# Building a nanobody against an Immunity protein 45 domain, one step at a time

One glutamate gives this site its character: an acidic residue beside a greasy strand, within reach of a binder's arginine. It belongs to an Immunity protein 45 domain-containing protein from Capnocytophaga. The binder is a nanobody, which reaches its target mainly through three loops, CDR1, CDR2 and CDR3. Structures and binding outcomes alike are computed from predicted models, not measured.

Target sequence: MNKLKINVVTLKEDEYLIRDSIRFENCSYLQLLIDYEDIATYPDFEDMLIVPSELCKSSLQTGEYLLFTCACGVADDGGWSKIKVTHSEAIVQWDFLRGKPYCFKFSKENYLKEIQIINKKSYTFIPKEIIFPEI
Starting binder sequence: QVQLQESGGGLVQAGGSLRLSCAASGTFTRFFYMGWYRQAPGKEREFVAAILRGGSTVYADSVKGRFTISRDNAKNTVYLQMNSLKPEDTAVYYCAVSLDSVISLSRVSYWGQGTQVTVSS

Structure prediction before any mutation:
């Protein structure tokens, strides 16, 4: 069983995040830790953003969800694709459809609990609030 | 733990060039960026440039087009090429390494001891 932790990171005025050579300011993004490691430290994920609405939808039922996207906001522009999220009785499983070497299994309790943080406050999330081209 | 060794500072006339180096050593497997901050006397430490794990670079507006950051992965060393130096660039330059993907002074994980750069008019 993998352990999921989700943090909402809100950027302060003099802080910025760089993803895919795009600079983001004055917004919030999701930091995702799997087994205590920030997934963005893995080469496959370092330029990706987590899509909060898709992650929330993935907690409701089995399906394919765009959990990660490029920072440019253009769907299927390379390097990312939908992920198969499978709900069983006690487990939520992620399977990567493009043959990436990852398969993550979370307890349903852990998955549902962590996803609730996304709706705890009214956040200005990226990629929904992408500011271009200055960022 | 990470240790940072800086070199290349000194005195130079306006319009001149310097190249700073920072070699990182120690035991760490993951970081998001290496970079440079600077602090002039009586001022707050400010961001200069960073190179991200994936090779993307970021510059403060005041140094864009004059400074170039680069990295030698084999030596785990970051360089700052400073061209067209101005007296306003006079400061102590600090190497920085961060385990946080947010570029922020308060989130820097490791600092070097600093190297003085003085630009005379």
């Amino acid at each position: 069983m993998n352990k999921l932790k989700i943090n909402v990171v809100t950027l302060k005025e003099d802080e910025y995040l760089i993803r895919d050579s795009i600079r983001f300011e004055n917004c919030s993004y999701l930091q995702l830790l799997i087994d205590y490691e920030d997934i963005a430290t893995y080469p496959d994920f370092e330029d990706m953003l987590i899509v909060p609405s898709e992650l929330c939808k993935s907690s409701l039922q089995t399906g394919e969800y765009l959990l990660f996207t490029c920072a440019c906001g253009v769907a299927d522009d390379g390097g990312w694709s939908k992920i198969k999220v499978t709900h069983s009785e006690a487990i939520v499983q992620w399977d990567f459809l493009r043959g990436k070497p990852y398969c993550f299994k979370f307890s349903k309790e852990n998955y549902l609990k962590e996803i609730q943080i996304i709706n705890k406050k009214s956040y200005t999330f990226i990629p929904k609030e992408i500011i271009f081209p200055e960022i | 733990q990470v240790q940072l060794q800086e070199s290349g500072g000194g005195l130079v006339q306006a319009g001149g060039s310097l190249r700073l180096s920072c070699a990182a050593s120690g035991t760490f497997t993951r970081f998001f960026y290496m970079g440079w901050y600077r602090q002039a006397p009586g001022k707050e430490r400010e961001f200069v440039a960073a190179i991200l794990r994936g090779g993307s670079t970021v510059y403060a507006d005041s140094v864009k087009g004059r400074f170039t950051i680069s990295r030698d992965n084999a030596k785990n060393t970051v360089y700052l090429q400073m061209n067209s130096l101005k007296p306003e660039d006079t400061a102590v330059y600090y190497c920085a390494v961060s385990l946080d993907s947010v570029i922020s002074l308060s989130r820097v994980s490791y600092w070097g001891q600093g190297t003085q750069v003085t630009v005379s008019s």

Numbering runs sequentially along each chain. The glutamate is the target's Glu15, and in the starting model the binder's Ser104 and Arg107, both in CDR3, bond to it. Next door, binder Ile103 pairs backbone to backbone with target Tyr16, while Leu52 and Val58 of CDR2 lie against target Ile18. In CDR1, Phe32 covers target Asp38, Ala40 and Thr41.

Each step tries two mutations on the incumbent, the best design so far.

1. Problem: If you tried F32Q in CDR1 together with G54T in CDR2, what outcome for binding would you anticipate? Solution: Essentially no change is predicted, so the starting design stays the incumbent. Phe32 packs on target Asp38, Ala40 and Thr41, and Gln32 keeps only slight contact there. Thr54 does the reverse, packing on Glu46 and Asp47 where Gly54 had little to offer. Ser101 also loses its hydrogen bond to Tyr29. Perhaps the gain and the losses offset each other.

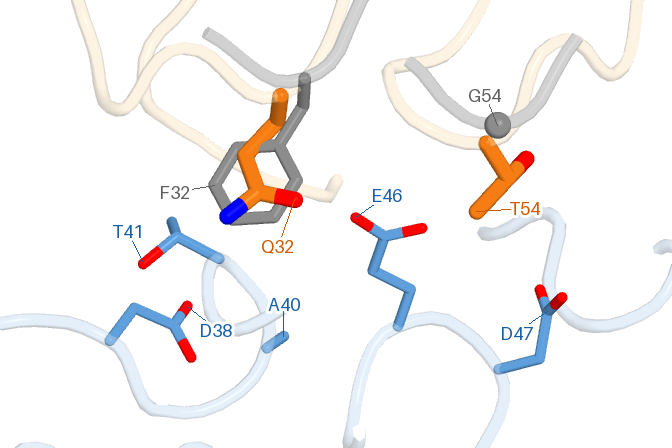
F32Q and G54T near target Asp38, Ala40, Thr41, Glu46 and Asp47, with old side chains gray, new ones orange and target residues blue. The close-ups each come from a single predicted structure, whose polar contacts are dashed; the text follows the consensus of the predictions, so the two can differ.

2. Problem: In terms of binding, is the variant with G54F in CDR2 and S101Y in CDR3 an improvement or a regression over the incumbent? Solution: A regression, by prediction, and it is dropped. Gly54 touches Glu46 lightly and Ser101 hydrogen-bonds to Tyr29, but the model cannot place either new aromatic ring reliably. Bulk may be the difficulty, though the pair doesn't show which ring is to blame.

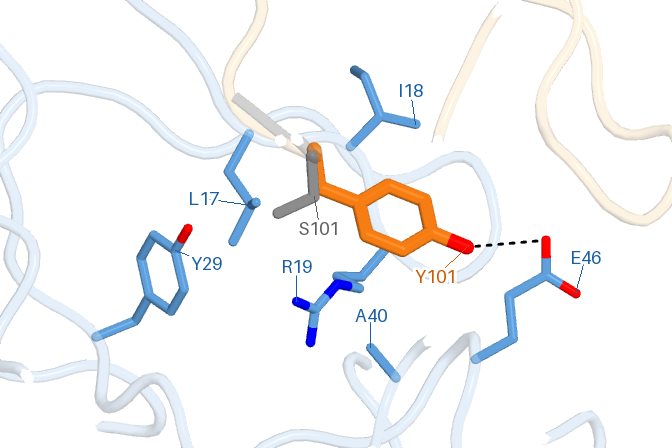
S101Y near target Leu17, Ile18, Arg19, Tyr29, Ala40 and Glu46.

3. Problem: Is binding better after L52V and G54T, both in CDR2, or not? Solution: Better, yes, according to the prediction, and this design becomes the incumbent. Val52 still packs on Ile18 despite being smaller. Thr54 again packs on Glu46 and Asp47, and the neighboring Arg53 gains a salt bridge with Glu46, a natural match of opposite charges. Ser101 loses its bond to Tyr29. The new contacts around Glu46 plausibly help, but the two mutations are not separated.

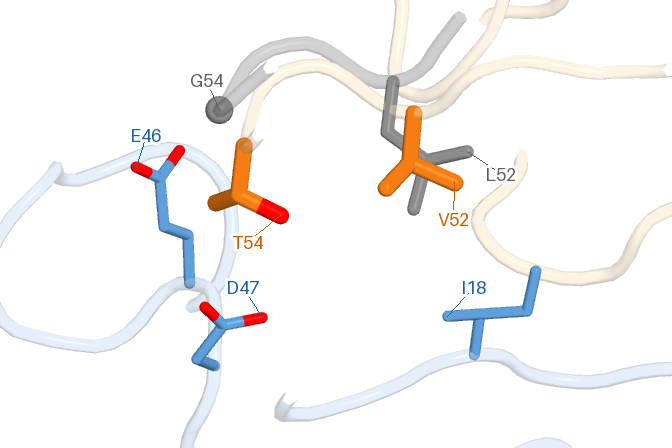
L52V and G54T near target Ile18, Glu46 and Asp47.

4. Problem: True or false: the variant with S56A in CDR2 and S101N in CDR3 binds the target less tightly than the incumbent does. Solution: False; predicted binding is roughly equal, and the incumbent stays. Ser56 hydrogen-bonds to target Ser21, whereas Ala56 can only rest against it. Ser101 now bonds to Arg19; Asn101 keeps that bond, adds one to Asp38 and packs on Leu17. A lost polar contact and a gained one may roughly cancel.

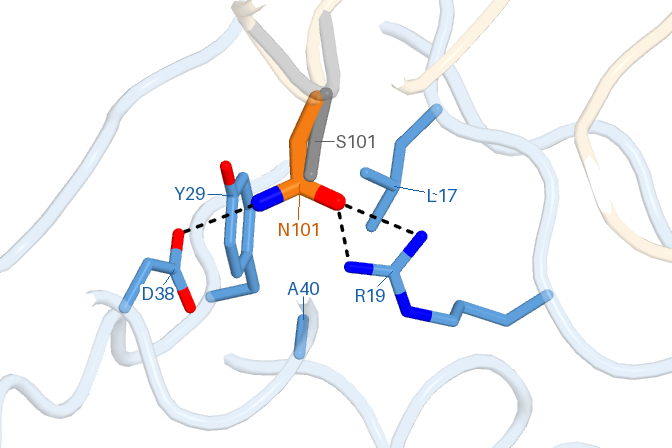
S101N near target Leu17, Arg19, Tyr29, Asp38 and Ala40.

5. Problem: How would binding to the target shift if the binder took on F32Q in CDR1 and S104G in CDR3? Solution: It would probably strengthen, and the pair is carried forward as the new incumbent. The contacts don't explain why. Gln32 only grazes Asp38 and Thr41, Gly104 gives up the hydrogen bond and packing that Ser104 had with Glu15, and Ile103 no longer packs on Ile18. The benefit belongs to the pair, not to either mutation alone.

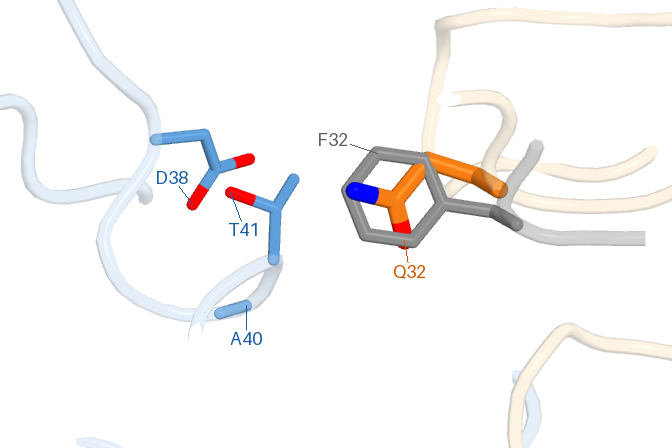
F32Q near target Asp38, Ala40 and Thr41.

6. Problem: Does combining S101N and I103L, both in CDR3, bring about stronger binding than that of the incumbent? Solution: No, binding is predicted to weaken, and the incumbent stands. On paper little is lost: Asn101 keeps the bond to Arg19 and adds Asp38, Leu103 keeps both its backbone pairing and its packing with Tyr16, and Tyr33 newly packs on Ile18. These contacts leave the decline unexplained.

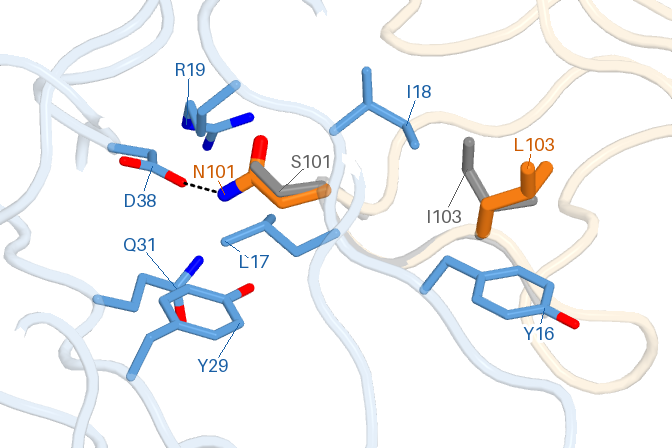
S101N and I103L near target Tyr16, Leu17, Ile18, Arg19, Tyr29, Gln31 and Asp38.

7. Problem: If you tried S101N with G104T, again in CDR3, what outcome for binding would you anticipate? Solution: A large decline is predicted, and the incumbent is kept. Ser101 had its bond to Arg19, and Gly104 sat lightly beside Asp14 and Glu15; neither replacement settles into a dependable position. S101N was neutral beside S56A in an earlier background, so G104T is the likelier suspect, perhaps because its side chain adds bulk.

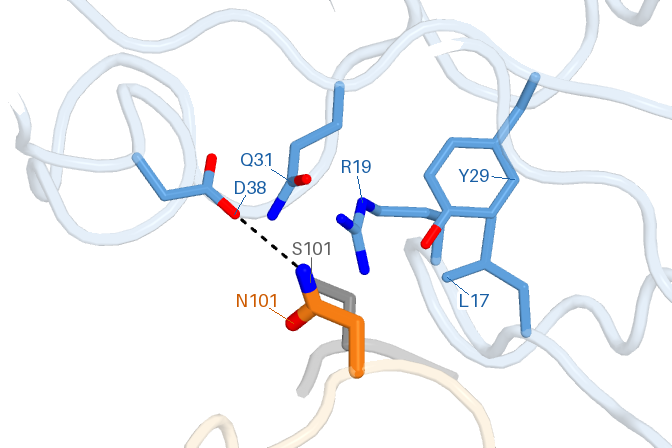
S101N near target Leu17, Arg19, Tyr29, Gln31 and Asp38.

8. Problem: In terms of binding, is the variant with T54G and S56R, both in CDR2, an improvement or a regression over the incumbent? Solution: A regression is predicted, so it goes no further. Arg56 does find partners, forming salt bridges with Asp20 and Asp47 and keeping the bond to Ser21. But Gly54 replaces Thr54's packing on Glu46 and Asp47 with a hydrogen bond from its backbone to Glu46. Val52 also lets go of Ile18, and Arg53 loses its salt bridge with Glu46. The new charge pairs may not repay those losses.

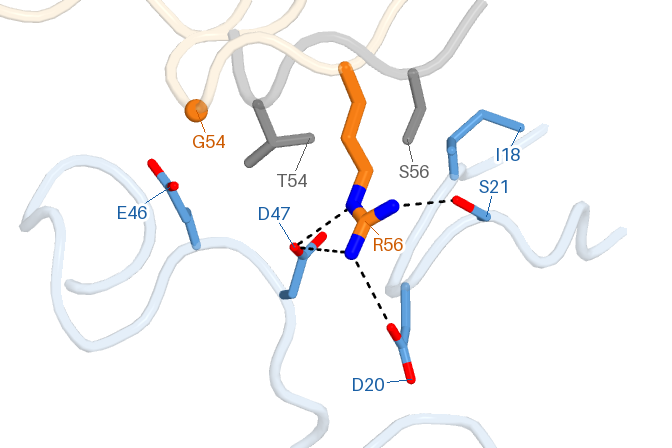
T54G and S56R near target Ile18, Asp20, Ser21, Glu46 and Asp47.

9. Problem: Is binding better after D100P and R107N in CDR3, or not? Solution: Not; it is predicted to be far worse, and the incumbent remains. Asp100 only brushes Tyr29, but Arg107 holds Glu15 through a salt bridge. Asparagine carries no charge to replace that, a plausible part of the damage, and the model is unsure where either new residue goes. Proline's share can't be separated.

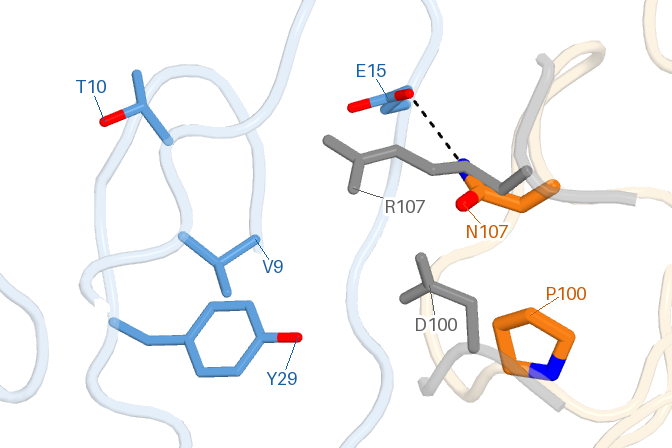
D100P and R107N near target Val9, Thr10, Glu15 and Tyr29.

10. Problem: True or false: the variant with T54S and S56G in CDR2 binds the target less tightly than the incumbent does. Solution: False; the two are predicted to bind about equally, and the incumbent is retained. Ser54 still packs on Glu46 and adds a hydrogen bond to Asp47, while Gly56 drops the bond to Ser21 and sits only lightly by Ile18 and Ser21. Serine, small and polar like threonine, seems an adequate stand-in at 54.

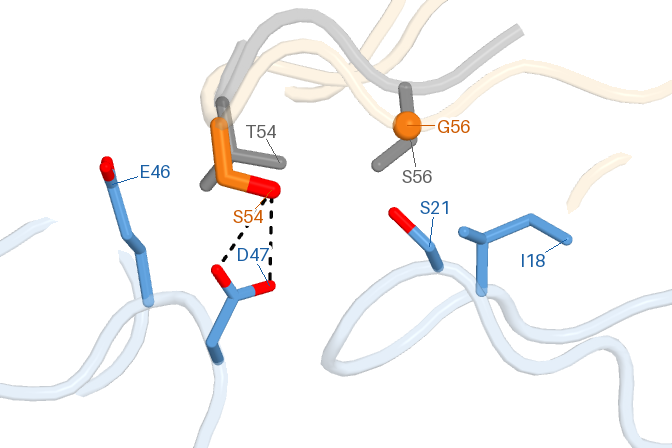
T54S and S56G near target Ile18, Ser21, Glu46 and Asp47.

11. Problem: How would binding shift if the binder took on V58L in CDR2 and S101L in CDR3? Solution: It would probably strengthen, and this design becomes the incumbent. Val58 packs on Ile18; Leu58 packs on Tyr16 and Arg23 instead. Leu101 trades Ser101's bond to Arg19 for light contact with several residues, among them Leu17, Tyr29 and Ala40, and Ile103 packs on Ile18 again. Extra nonpolar surface may be what helps, though the pair shares the credit.

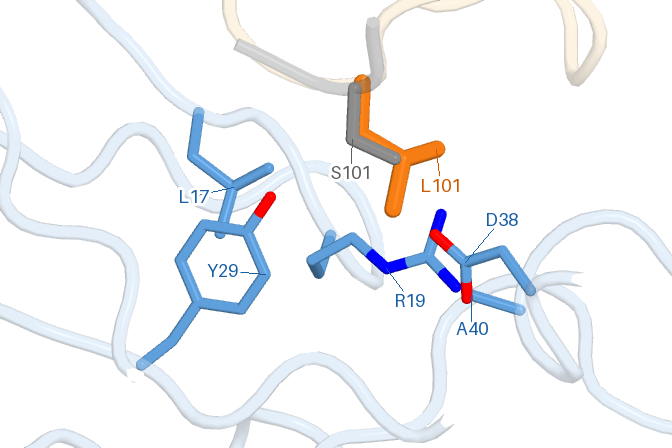
S101L near target Leu17, Arg19, Tyr29, Asp38 and Ala40.

12. Problem: Does pairing L58E in CDR2 with D100Y in CDR3 bring about stronger binding than that of the incumbent? Solution: No, binding is predicted to weaken greatly, and the pair is discarded. Glu58 packs on Tyr16 and Ile18 and forms a salt bridge with Arg23, yet that doesn't rescue the design. Tyr100 finds no steady contact, and Arg53 loses its salt bridge with Glu46. Placing a charge against nonpolar neighbors may cost more than the new bridge returns.

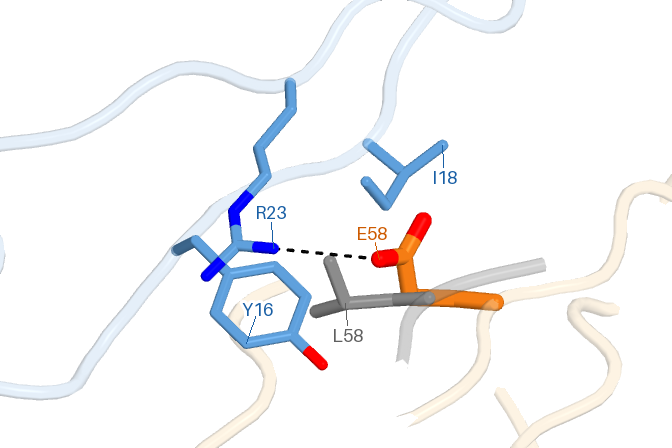
L58E near target Tyr16, Ile18 and Arg23.

13. Problem: If you tried S56R in CDR2 and G104N in CDR3, what outcome for binding would you anticipate? Solution: A steep decline is predicted, leaving the incumbent in place. Ser56's bond to Ser21 and Gly104's light touch on Asp14 and Glu15 give way to two side chains the model can't position with confidence. Both are larger than what they replace, which may be the trouble, but neither can be singled out.

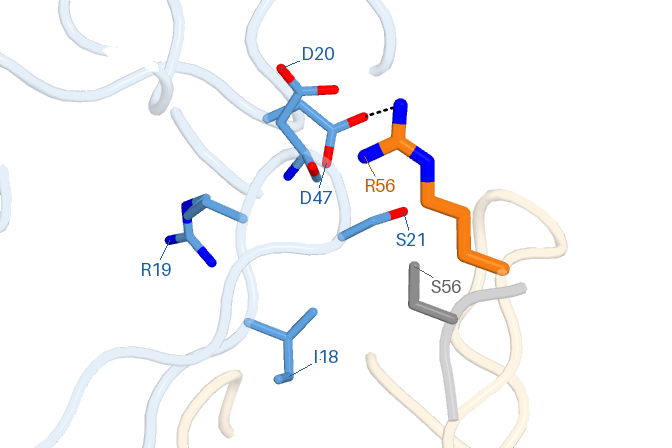
S56R near target Ile18, Arg19, Asp20, Ser21 and Asp47.

14. Problem: In terms of binding, is the variant with S56L in CDR2 and R107G in CDR3 an improvement or a regression over the incumbent? Solution: A regression, and a large one by prediction; the incumbent holds. Arg107 both packs on Glu15 and forms a salt bridge with it, and glycine has no side chain to do either. That loss probably matters, although Leu56 also replaces a residue bonded to Ser21, and neither newcomer is placed reliably.

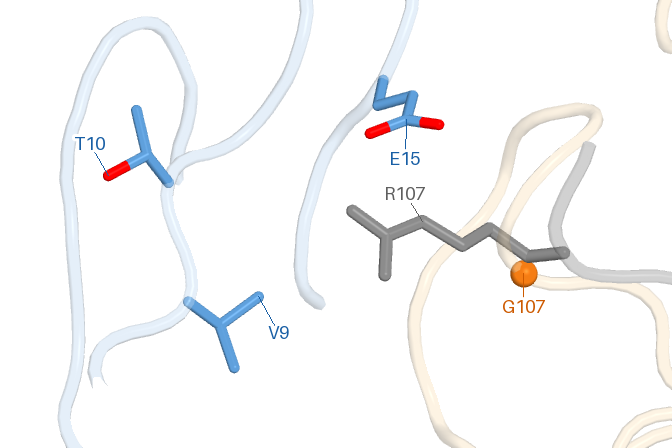
R107G near target Val9, Thr10 and Glu15.

15. Problem: Is binding better after V52F in CDR2 and I103Y in CDR3, or not? Solution: Not; the prediction is far worse, and the incumbent is unchanged. Val52 and Ile103 both pack on Ile18, and Ile103 also packs on Tyr16 and pairs with its backbone. The modelled positions of the two aromatic replacements can't be trusted. Rings may be too large for this spot, but the mutations are not tested apart.

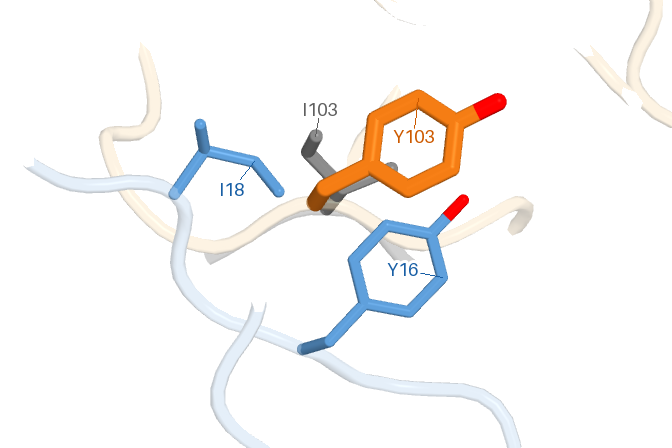
I103Y near target Tyr16 and Ile18.

16. Problem: True or false: the variant with L58N in CDR2 and V102Y in CDR3 binds the target less tightly than the incumbent does. Solution: True, it is predicted to bind far less tightly, and it is not adopted. Leu58 packs on Tyr16 and Arg23, and Val102 on Leu11, Glu15 and Tyr29; the model gives no reliable placement for either replacement. Asparagine is a poorer nonpolar partner than leucine, which may contribute, but tyrosine's share is unknown.

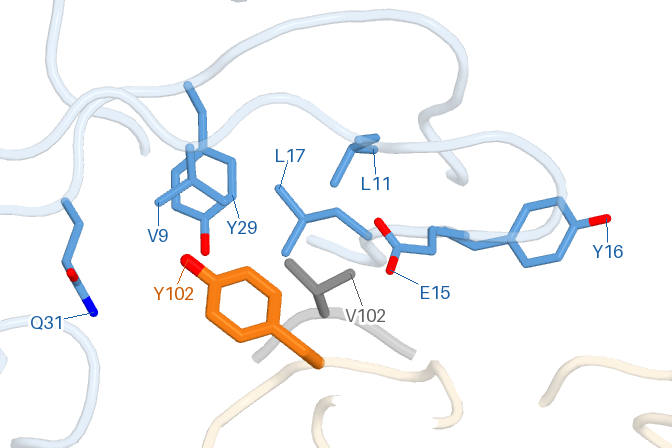
V102Y, laid onto the earlier design's pose, near target Val9, Leu11, Glu15, Tyr16, Leu17, Tyr29 and Gln31.

The best design overall is the one from step 11. It carries F32Q, L52V, G54T, V58L, S101L and S104G, and is predicted to bind far better than the start, with moderate confidence in its interface.

Final binder sequence: QVQLQESGGGLVQAGGSLRLSCAASGTFTRFQYMGWYRQAPGKEREFVAAIVRTGSTLYADSVKGRFTISRDNAKNTVYLQMNSLKPEDTAVYYCAVSLDLVIGLSRVSYWGQGTQVTVSS

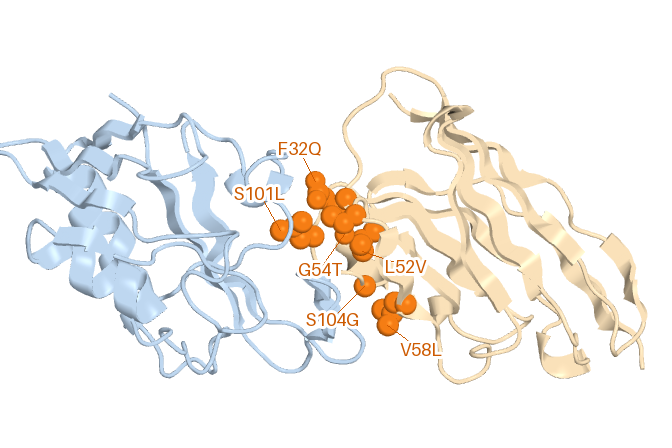
The whole final complex, with the target pale blue, the binder pale orange and the side chains that differ from the start shown as orange spheres.

## What this target wants from a binder

The predictions favor a compact, nonpolar center. Valine at 52 and isoleucine at 103 suit target Ile18 and Tyr16, leucine at 58 suits Tyr16 and Arg23, and valine at 102 suits Leu11, Glu15 and Tyr29. Aromatic swaps at 52, 102 and 103 all appear in designs predicted to be far worse, as do polar or charged swaps at 58, though always with a partner mutation.

Around that center, charge and small polar groups do the work. Arginine at 107 is the match for Glu15, and both designs without it fare far worse. Arginine at 53 can pair with Glu46, helped by a small polar threonine or serine at 54. Position 56 tolerates serine, alanine or glycine, while arginine and leucine appear only in losing pairs. Glycine looks safest at 104, and leucine at 101 is promising but untested alone. Position 32 doesn't seem to need its aromatic ring.

The broader lesson is to avoid bulk where the fit is close, and not to count a new salt bridge as a gain until the contacts lost around it are counted too.